A binder to this thioredoxin family protein from Microbacteriaceae faced a mixed, largely helical surface, where leucine, valine and alanine side chains lay beside amides, hydroxyls and charges. The chemical problem was to cover the nonpolar patches without leaving their polar neighbors short of partners. All structures and binding outcomes described here came from computation, not from experiment.

Target sequence: MKLLFFASSFCEPCIQTRAVLDQASTLVPALTIAELDAVSHEAEAERAGIRSTPTVIVLDQDDAEVFRAEGVPTLNQVLVALAKAV

Starting antibody Fv: VH: QVQLVQSGAEVKKPGASVKVSCKASGYTFTDDSINWVRQAPGQGLEWMGWIFPVLRVTNYAQKVQGRVTMTADTSTSTAYMDLRSLRSDDTAVYYCARDDYDLDRLISEPMAVWGQGTTVTVSS VL: DIVMTQTPLSLSVTPGQPASISCKSSQSLFLLNGPTQLYWYLQKPGQPPQLLIYEVSNRASGVPDRFSGSGSGTDFTLKISRVEAEDVGIYYCMQAFDLSPTFGQGTKVEIK

Numbering runs sequentially along each chain and follows no antibody scheme. Binder residues are labeled VH or VL, and residues with no chain label belong to the target.

In the starting model, CDR-H2 lay across the target's C-terminal helix, CDR-H3 reached that helix and nearby Phe67, and CDR-L1 met Pro13 and Thr74.

## Candidate 1: VH 55

Valine in place of VH Leu55, in CDR-H2, was predicted to diminish binding. Leucine had rested against target Leu79, Leu82 and Ala83, whereas the shorter valine no longer reached Leu79. Poorer coverage of this nonpolar patch was the likely cost, and the starting design was kept.

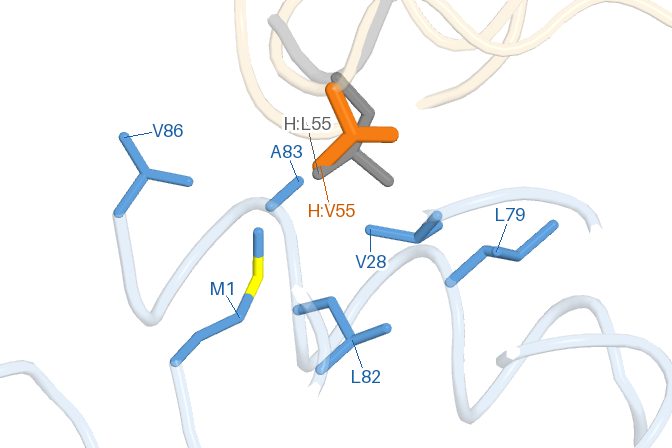
Valine (orange) in place of VH Leu55 (gray), with target residues including Leu79, Leu82 and Ala83 in blue. These views use one predicted model apiece and draw its polar contacts as dashes; the text goes by what most predictions agree on, which may be fewer bonds.

## Candidate 2: VH 108

With aspartate in place of VH Ser108, in CDR-H3, computed binding went up. Serine had only grazed target Gln77, but aspartate lay against it and hydrogen-bonded to both Gln77 and Thr74. A carboxylate accepts hydrogen bonds well from amides and hydroxyls, which probably explained the gain. This became the best design so far.

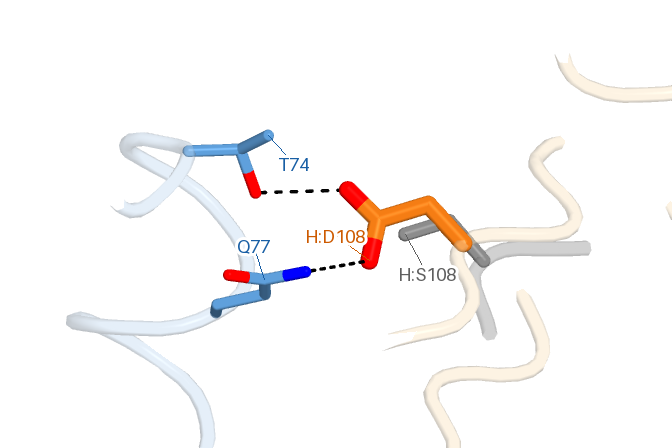
Aspartate in place of VH Ser108, with target Thr74 and Gln77.

## Candidate 3: VH 55 and VL 37

Phenylalanine in place of VH Leu55, together with histidine in place of VL Gln37, was predicted to be very harmful. The histidine kept glutamine's contact with target Thr74. The phenyl ring left Leu79 and spread toward Met1, Val28 and Val86, while VH Val54 lost Val86 and VH Asp31 stopped packing against Lys84. The ring may have displaced its neighbors, though the histidine could have shared the blame. Both were dropped.

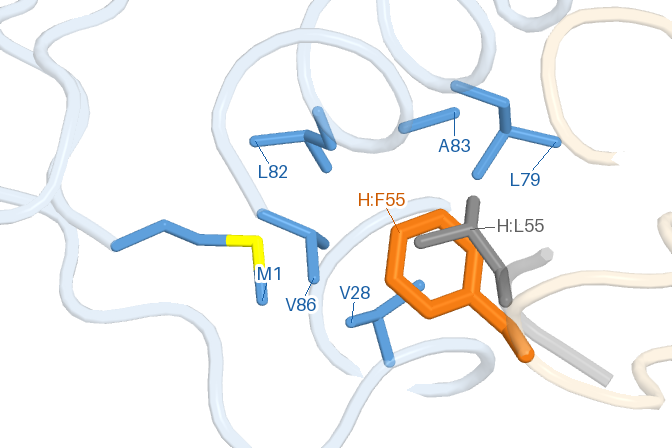
Phenylalanine in place of VH Leu55, with target Met1, Val28, Leu79, Leu82, Ala83 and Val86.

## Candidate 4: VL 32

Glutamate in place of VL Leu32, in CDR-L1, left computed binding about the same. Contact with target Glu12 disappeared, while contact with Pro13 and a hydrogen bond from the binder's backbone to Gln16 survived. A backbone bond needs no particular side chain, which may explain the tolerance. Leucine stayed.

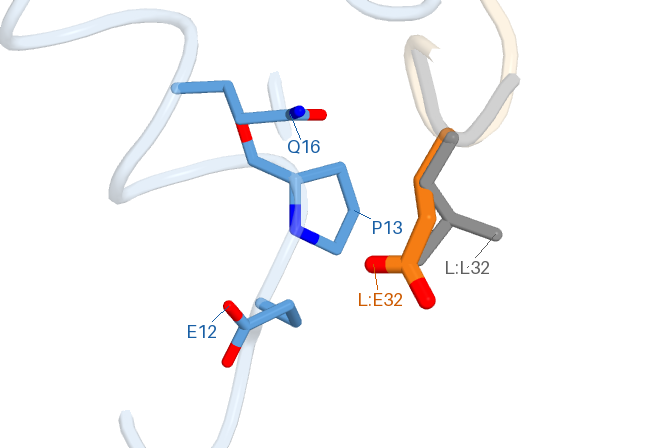
Glutamate in place of VL Leu32, with target Glu12, Pro13 and Gln16.

## Candidate 5: VH 50, VL 32 and VL 33

Tyrosine in place of VH Trp50, tryptophan in place of VL Leu32 and tyrosine in place of VL Asn33 were together predicted to be harmless. VH 50 was marginal to the interface with either ring. VL Trp32 kept its backbone bond to target Gln16 but gave up Glu12 and Pro13, which VL Tyr33 covered along with Val72. Packing seemed largely to have shifted between neighbors, and nothing was retained.

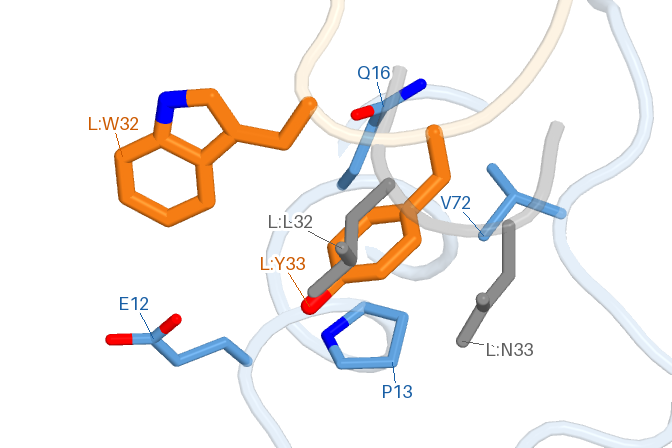
Tryptophan in place of VL Leu32 and tyrosine in place of VL Asn33, with target Glu12, Pro13, Gln16 and Val72.

## Candidate 6: VH 31

Histidine in place of VH Asp31, in CDR-H1, made little difference to predicted binding. The salt bridge to target Lys84 gave way to packing against Ala83 and Lys84. Charge pairs at an interface's edge compete with water, so this one may have been worth little. Aspartate remained.

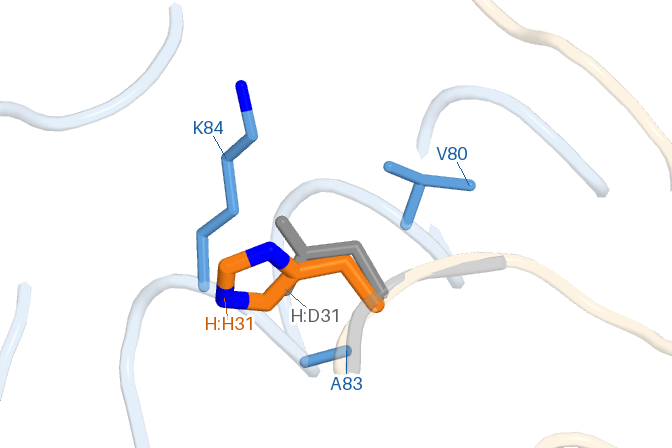
Histidine in place of VH Asp31, with target Val80, Ala83 and Lys84.

## Candidate 7: VH 55

Computed binding fell sharply with glutamine in place of VH Leu55. The amide hydrogen-bonded to the backbone of target Leu79, but of leucine's packing partners only Ala83 remained. The new bond apparently could not repay the loss of nonpolar contact and the cost of stripping water from an amide. Leucine was kept.

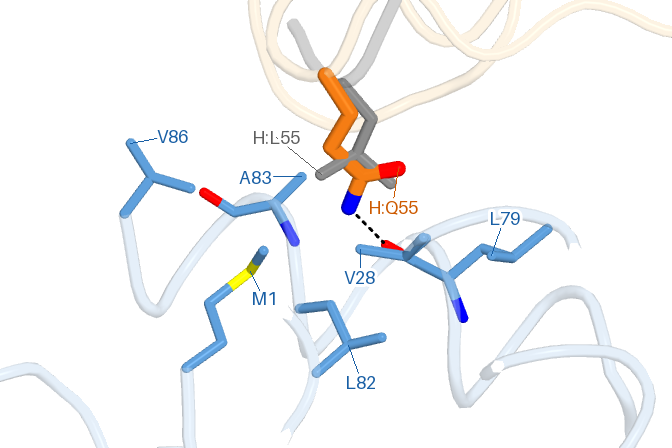
Glutamine in place of VH Leu55, with target Leu79, Leu82 and Ala83.

## Candidate 8: VH 52, VH 106 and VL 34

Isoleucine in place of VH Phe52, methionine in place of VH Leu106 and leucine in place of VL Gly34 had no clear net effect on predicted binding. Isoleucine held target Leu79 but lost Asn76 and Val80, and VH Leu55 slipped off Leu79. Meanwhile, methionine added Pro73 and Gln77 to the existing Phe67 contact, and VL Leu34 settled against Val72 and Thr74. Gains may have offset losses, and the set was not adopted.

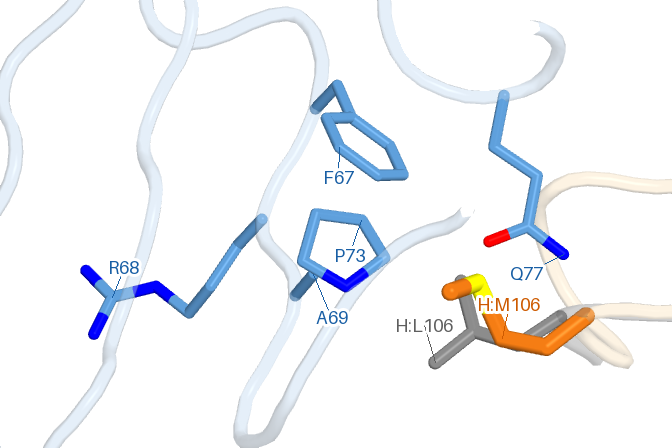
Methionine in place of VH Leu106, with target Phe67, Pro73 and Gln77.

## Candidate 9: VH 101, VH 106 and VL 31

Tryptophan in place of VH Tyr101, histidine in place of VH Leu106 and serine in place of VL Leu31 were predicted to diminish binding. Tryptophan still covered target Asn76 and Val80 but lost tyrosine's hydrogen bond to Asn76. The more polar histidine left Phe67, serine lost leucine's faint contacts, and VH Asp108 no longer bonded to Thr74. Any of these losses could have mattered, and all three substitutions were discarded.

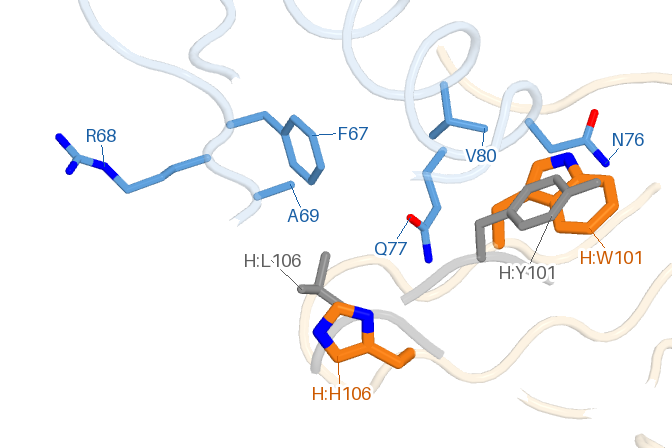
Tryptophan in place of VH Tyr101 and histidine in place of VH Leu106, with target Phe67, Asn76 and Val80.

## Candidate 10: VH 110 and VL 101

Leucine in place of VH Pro110 and tyrosine in place of VL Pro101 were predicted to boost binding. Neither proline, in CDR-H3 and CDR-L3 respectively, had made lasting contact with the target. The tyrosine hydrogen-bonded to Asn76, which the leucine just brushed, and VH Leu106 gained Ala69 and a backbone bond to Gln77. Better pairing of the Asn76 amide and loop adjustment after proline removal were both plausible causes. The pair entered the best design so far.

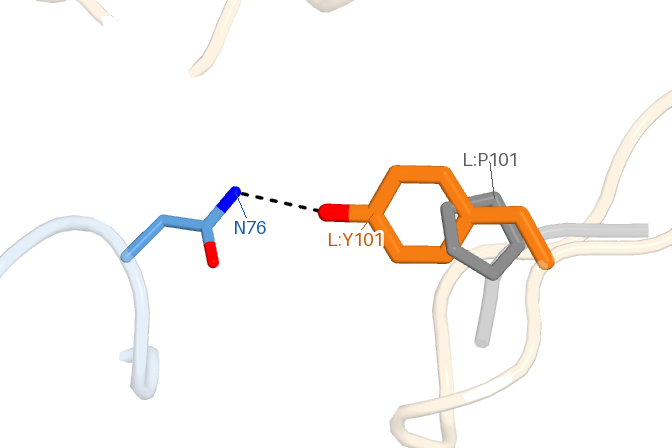
Tyrosine in place of VL Pro101, with target Asn76.

## Candidate 11: VH 57, 58 and 103

With aspartate in place of VH Val57, serine in place of VH Thr58 and serine in place of VH Leu103, computed binding went down steeply. VH Leu103 had nestled among target Phe67, Gln77, Val80, Ala81 and Lys84, and serine offered only a hydrogen bond to Lys84. Aspartate put a charge against nonpolar Leu27, while VH 58 remained peripheral. Both the vacated space and the misplaced charge were plausible penalties. None was carried forward.

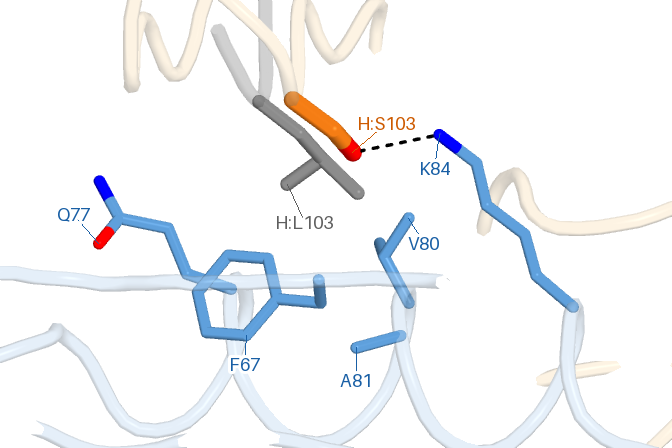
Serine in place of VH Leu103, with target Phe67, Gln77, Val80, Ala81 and Lys84.

## Candidate 12: VH 110 and VL 99

Alanine in place of VH Leu110, combined with phenylalanine in place of VL Leu99, was predicted to diminish binding greatly. Alanine lost a slight contact with target Asn76, and VL Pro35 left Thr74, while phenylalanine kept Leu75 and added Gln23. These small shifts did not explain so large a fall. Both leucines stayed.

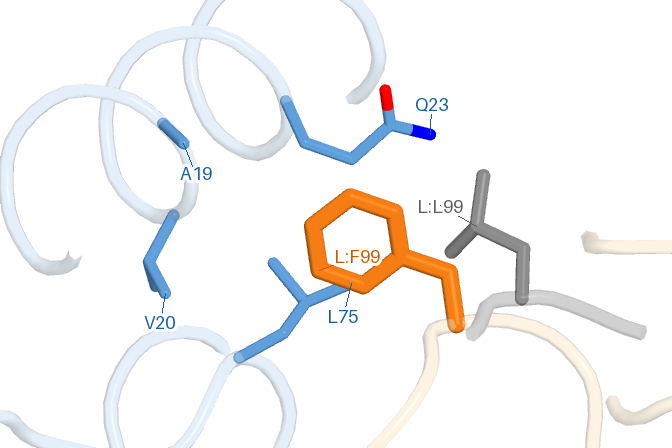
Phenylalanine in place of VL Leu99, with target Gln23 and Leu75.

## Candidate 13: VH 108 and VL 32

Predicted binding held roughly steady with glutamate in place of VH Asp108 and glycine in place of VL Leu32. The longer carboxylate kept the hydrogen bond to target Thr74 but lost Gln77. Glycine shed the Glu12 and Pro13 contacts yet preserved the backbone bond to Gln16, and neighboring VL residues engaged Val72, perhaps compensating. Neither substitution was kept.

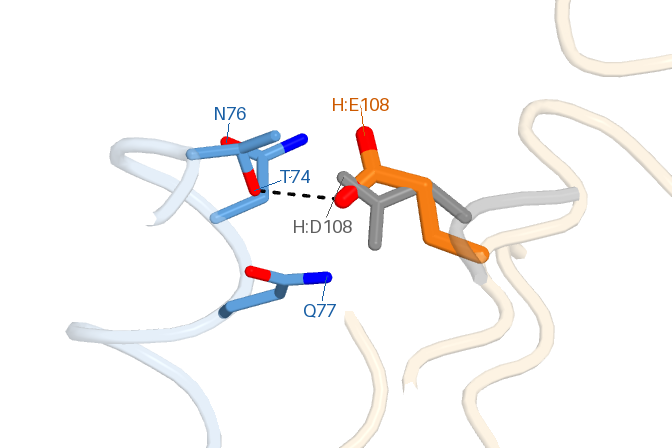
Glutamate in place of VH Asp108, with target Thr74, Asn76 and Gln77.

## Candidate 14: VH 53

Alanine in place of VH Pro53 was predicted to be harmless. Neither residue made steady contact with the target, and CDR-H2 apparently held its contacts without proline's rigidity. With no gain, proline remained.

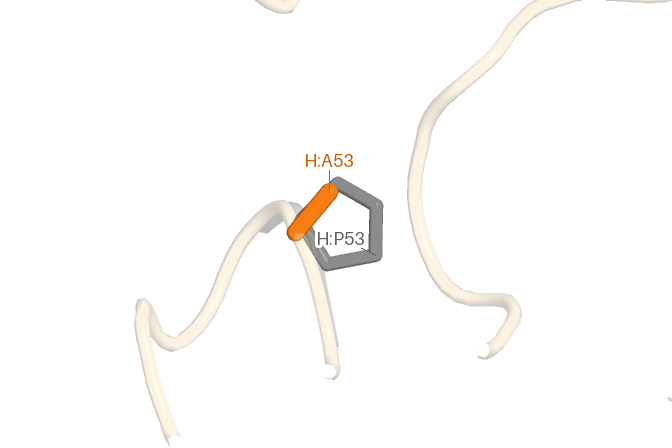
Alanine in place of VH Pro53, with no target residue near enough to be drawn.

## Candidate 15: VH 31, VL 32 and VL 96

Phenylalanine in place of VH Asp31, glutamate in place of VL Leu32 and serine in place of VL Ala96 were together predicted to be helpful. The salt bridge to target Lys84 vanished, and neither the phenylalanine nor the serine touched the target steadily. Glutamate kept Pro13 and the backbone bond to Gln16. Beside it, VL Phe30 gained a backbone bond to Gln16, and VL Leu31 came against Gln16 and Val72. CDR-L1 may have seated better, but glutamate alone had been neutral earlier, so no single substitution could be credited. This became the best design so far.

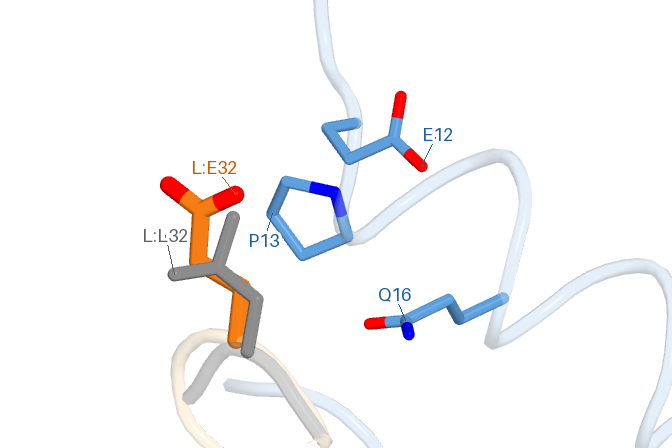
Glutamate in place of VL Leu32, with target Glu12, Pro13 and Gln16.

## Candidate 16: VH 55 and VL 37

Isoleucine in place of VH Leu55 and glutamate in place of VL Gln37 left computed binding essentially unchanged. Isoleucine lost target Leu82 but held Ala83 and, unlike valine, Leu79, suggesting that a leucine-sized aliphatic group suited the patch. Glutamate lay against Thr74 as glutamine had. The pair was not adopted.

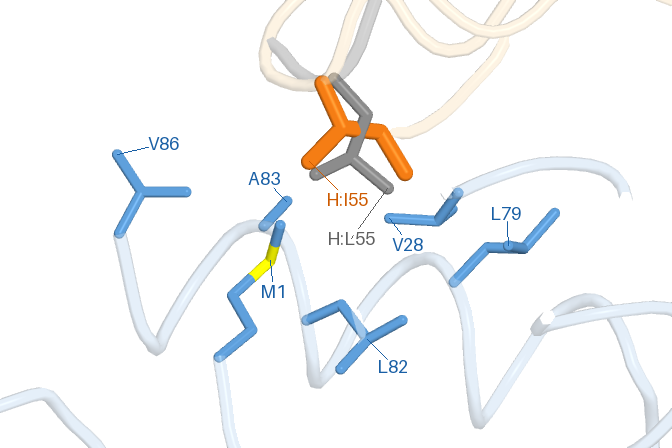
Isoleucine in place of VH Leu55, with target Leu79, Leu82 and Ala83.

## Candidate 17: VH 101, 106 and 107

Tryptophan in place of VH Tyr101, isoleucine in place of VH Leu106 and leucine in place of VH Ile107 were predicted to be strongly harmful. Tryptophan abandoned target Asn76 for Phe67 and Gln77, keeping Val80. Isoleucine retained Phe67 and the backbone bond to Gln77 but stopped packing against Ala69 and Gln77. VH 107 and VH Leu103 also lost Gln77. The indole may have crowded CDR-H3, although its effect was not isolated. All three were dropped.

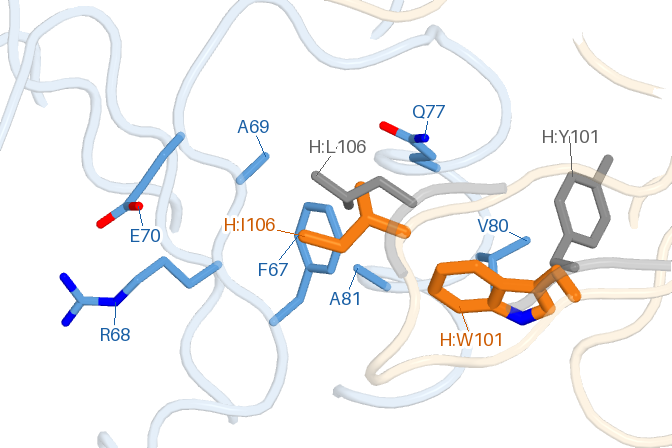
Tryptophan in place of VH Tyr101 and isoleucine in place of VH Leu106, with target Phe67, Ala69, Gln77 and Val80.

## The resulting design

Candidate 15 was the best overall, with a confidently modelled interface and predicted binding far above the start. It carried VH Phe31, Asp108 and Leu110, and VL Glu32, Ser96 and Tyr101.

Final sequence: VH: QVQLVQSGAEVKKPGASVKVSCKASGYTFTFDSINWVRQAPGQGLEWMGWIFPVLRVTNYAQKVQGRVTMTADTSTSTAYMDLRSLRSDDTAVYYCARDDYDLDRLIDELMAVWGQGTTVTVSS VL: DIVMTQTPLSLSVTPGQPASISCKSSQSLFLENGPTQLYWYLQKPGQPPQLLIYEVSNRASGVPDRFSGSGSGTDFTLKISRVEAEDVGIYYCMQSFDLSYTFGQGTKVEIK

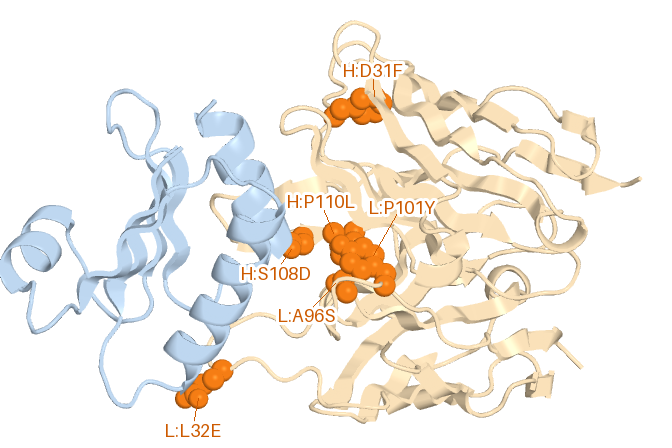
The final complex, with the target pale blue, the binder pale orange and side chains differing from the start as orange spheres.

## What the predictions favored

The models favored nonpolar cover for the target's C-terminal helix and its neighbors. VH 55 preferred leucine or isoleucine against Leu79 and Ala83, with VH Phe52 alongside over Leu79 and Val80. VH Leu103 and Leu106 covered Phe67, and VH Val57 met Leu27.

Target Thr74, Asn76 and Gln77 called for hydrogen-bond partners: a carboxylate at VH 108, the only gain traced to a single substitution, and tyrosines at VH 101 and VL 101. CDR-L1 held Gln16 largely through its backbone, leaving VL 32 tolerant of varied side chains. The salt bridge to Lys84 appeared dispensable.

The clearest choices to avoid were a shorter or polar side chain at VH 55. With less certainty, because they came in combinations, the predictions also disfavored phenylalanine at VH 55 or VL 99, tryptophan at VH 101, alanine at VH 110, and polar replacements at VH 57, 103 and 106.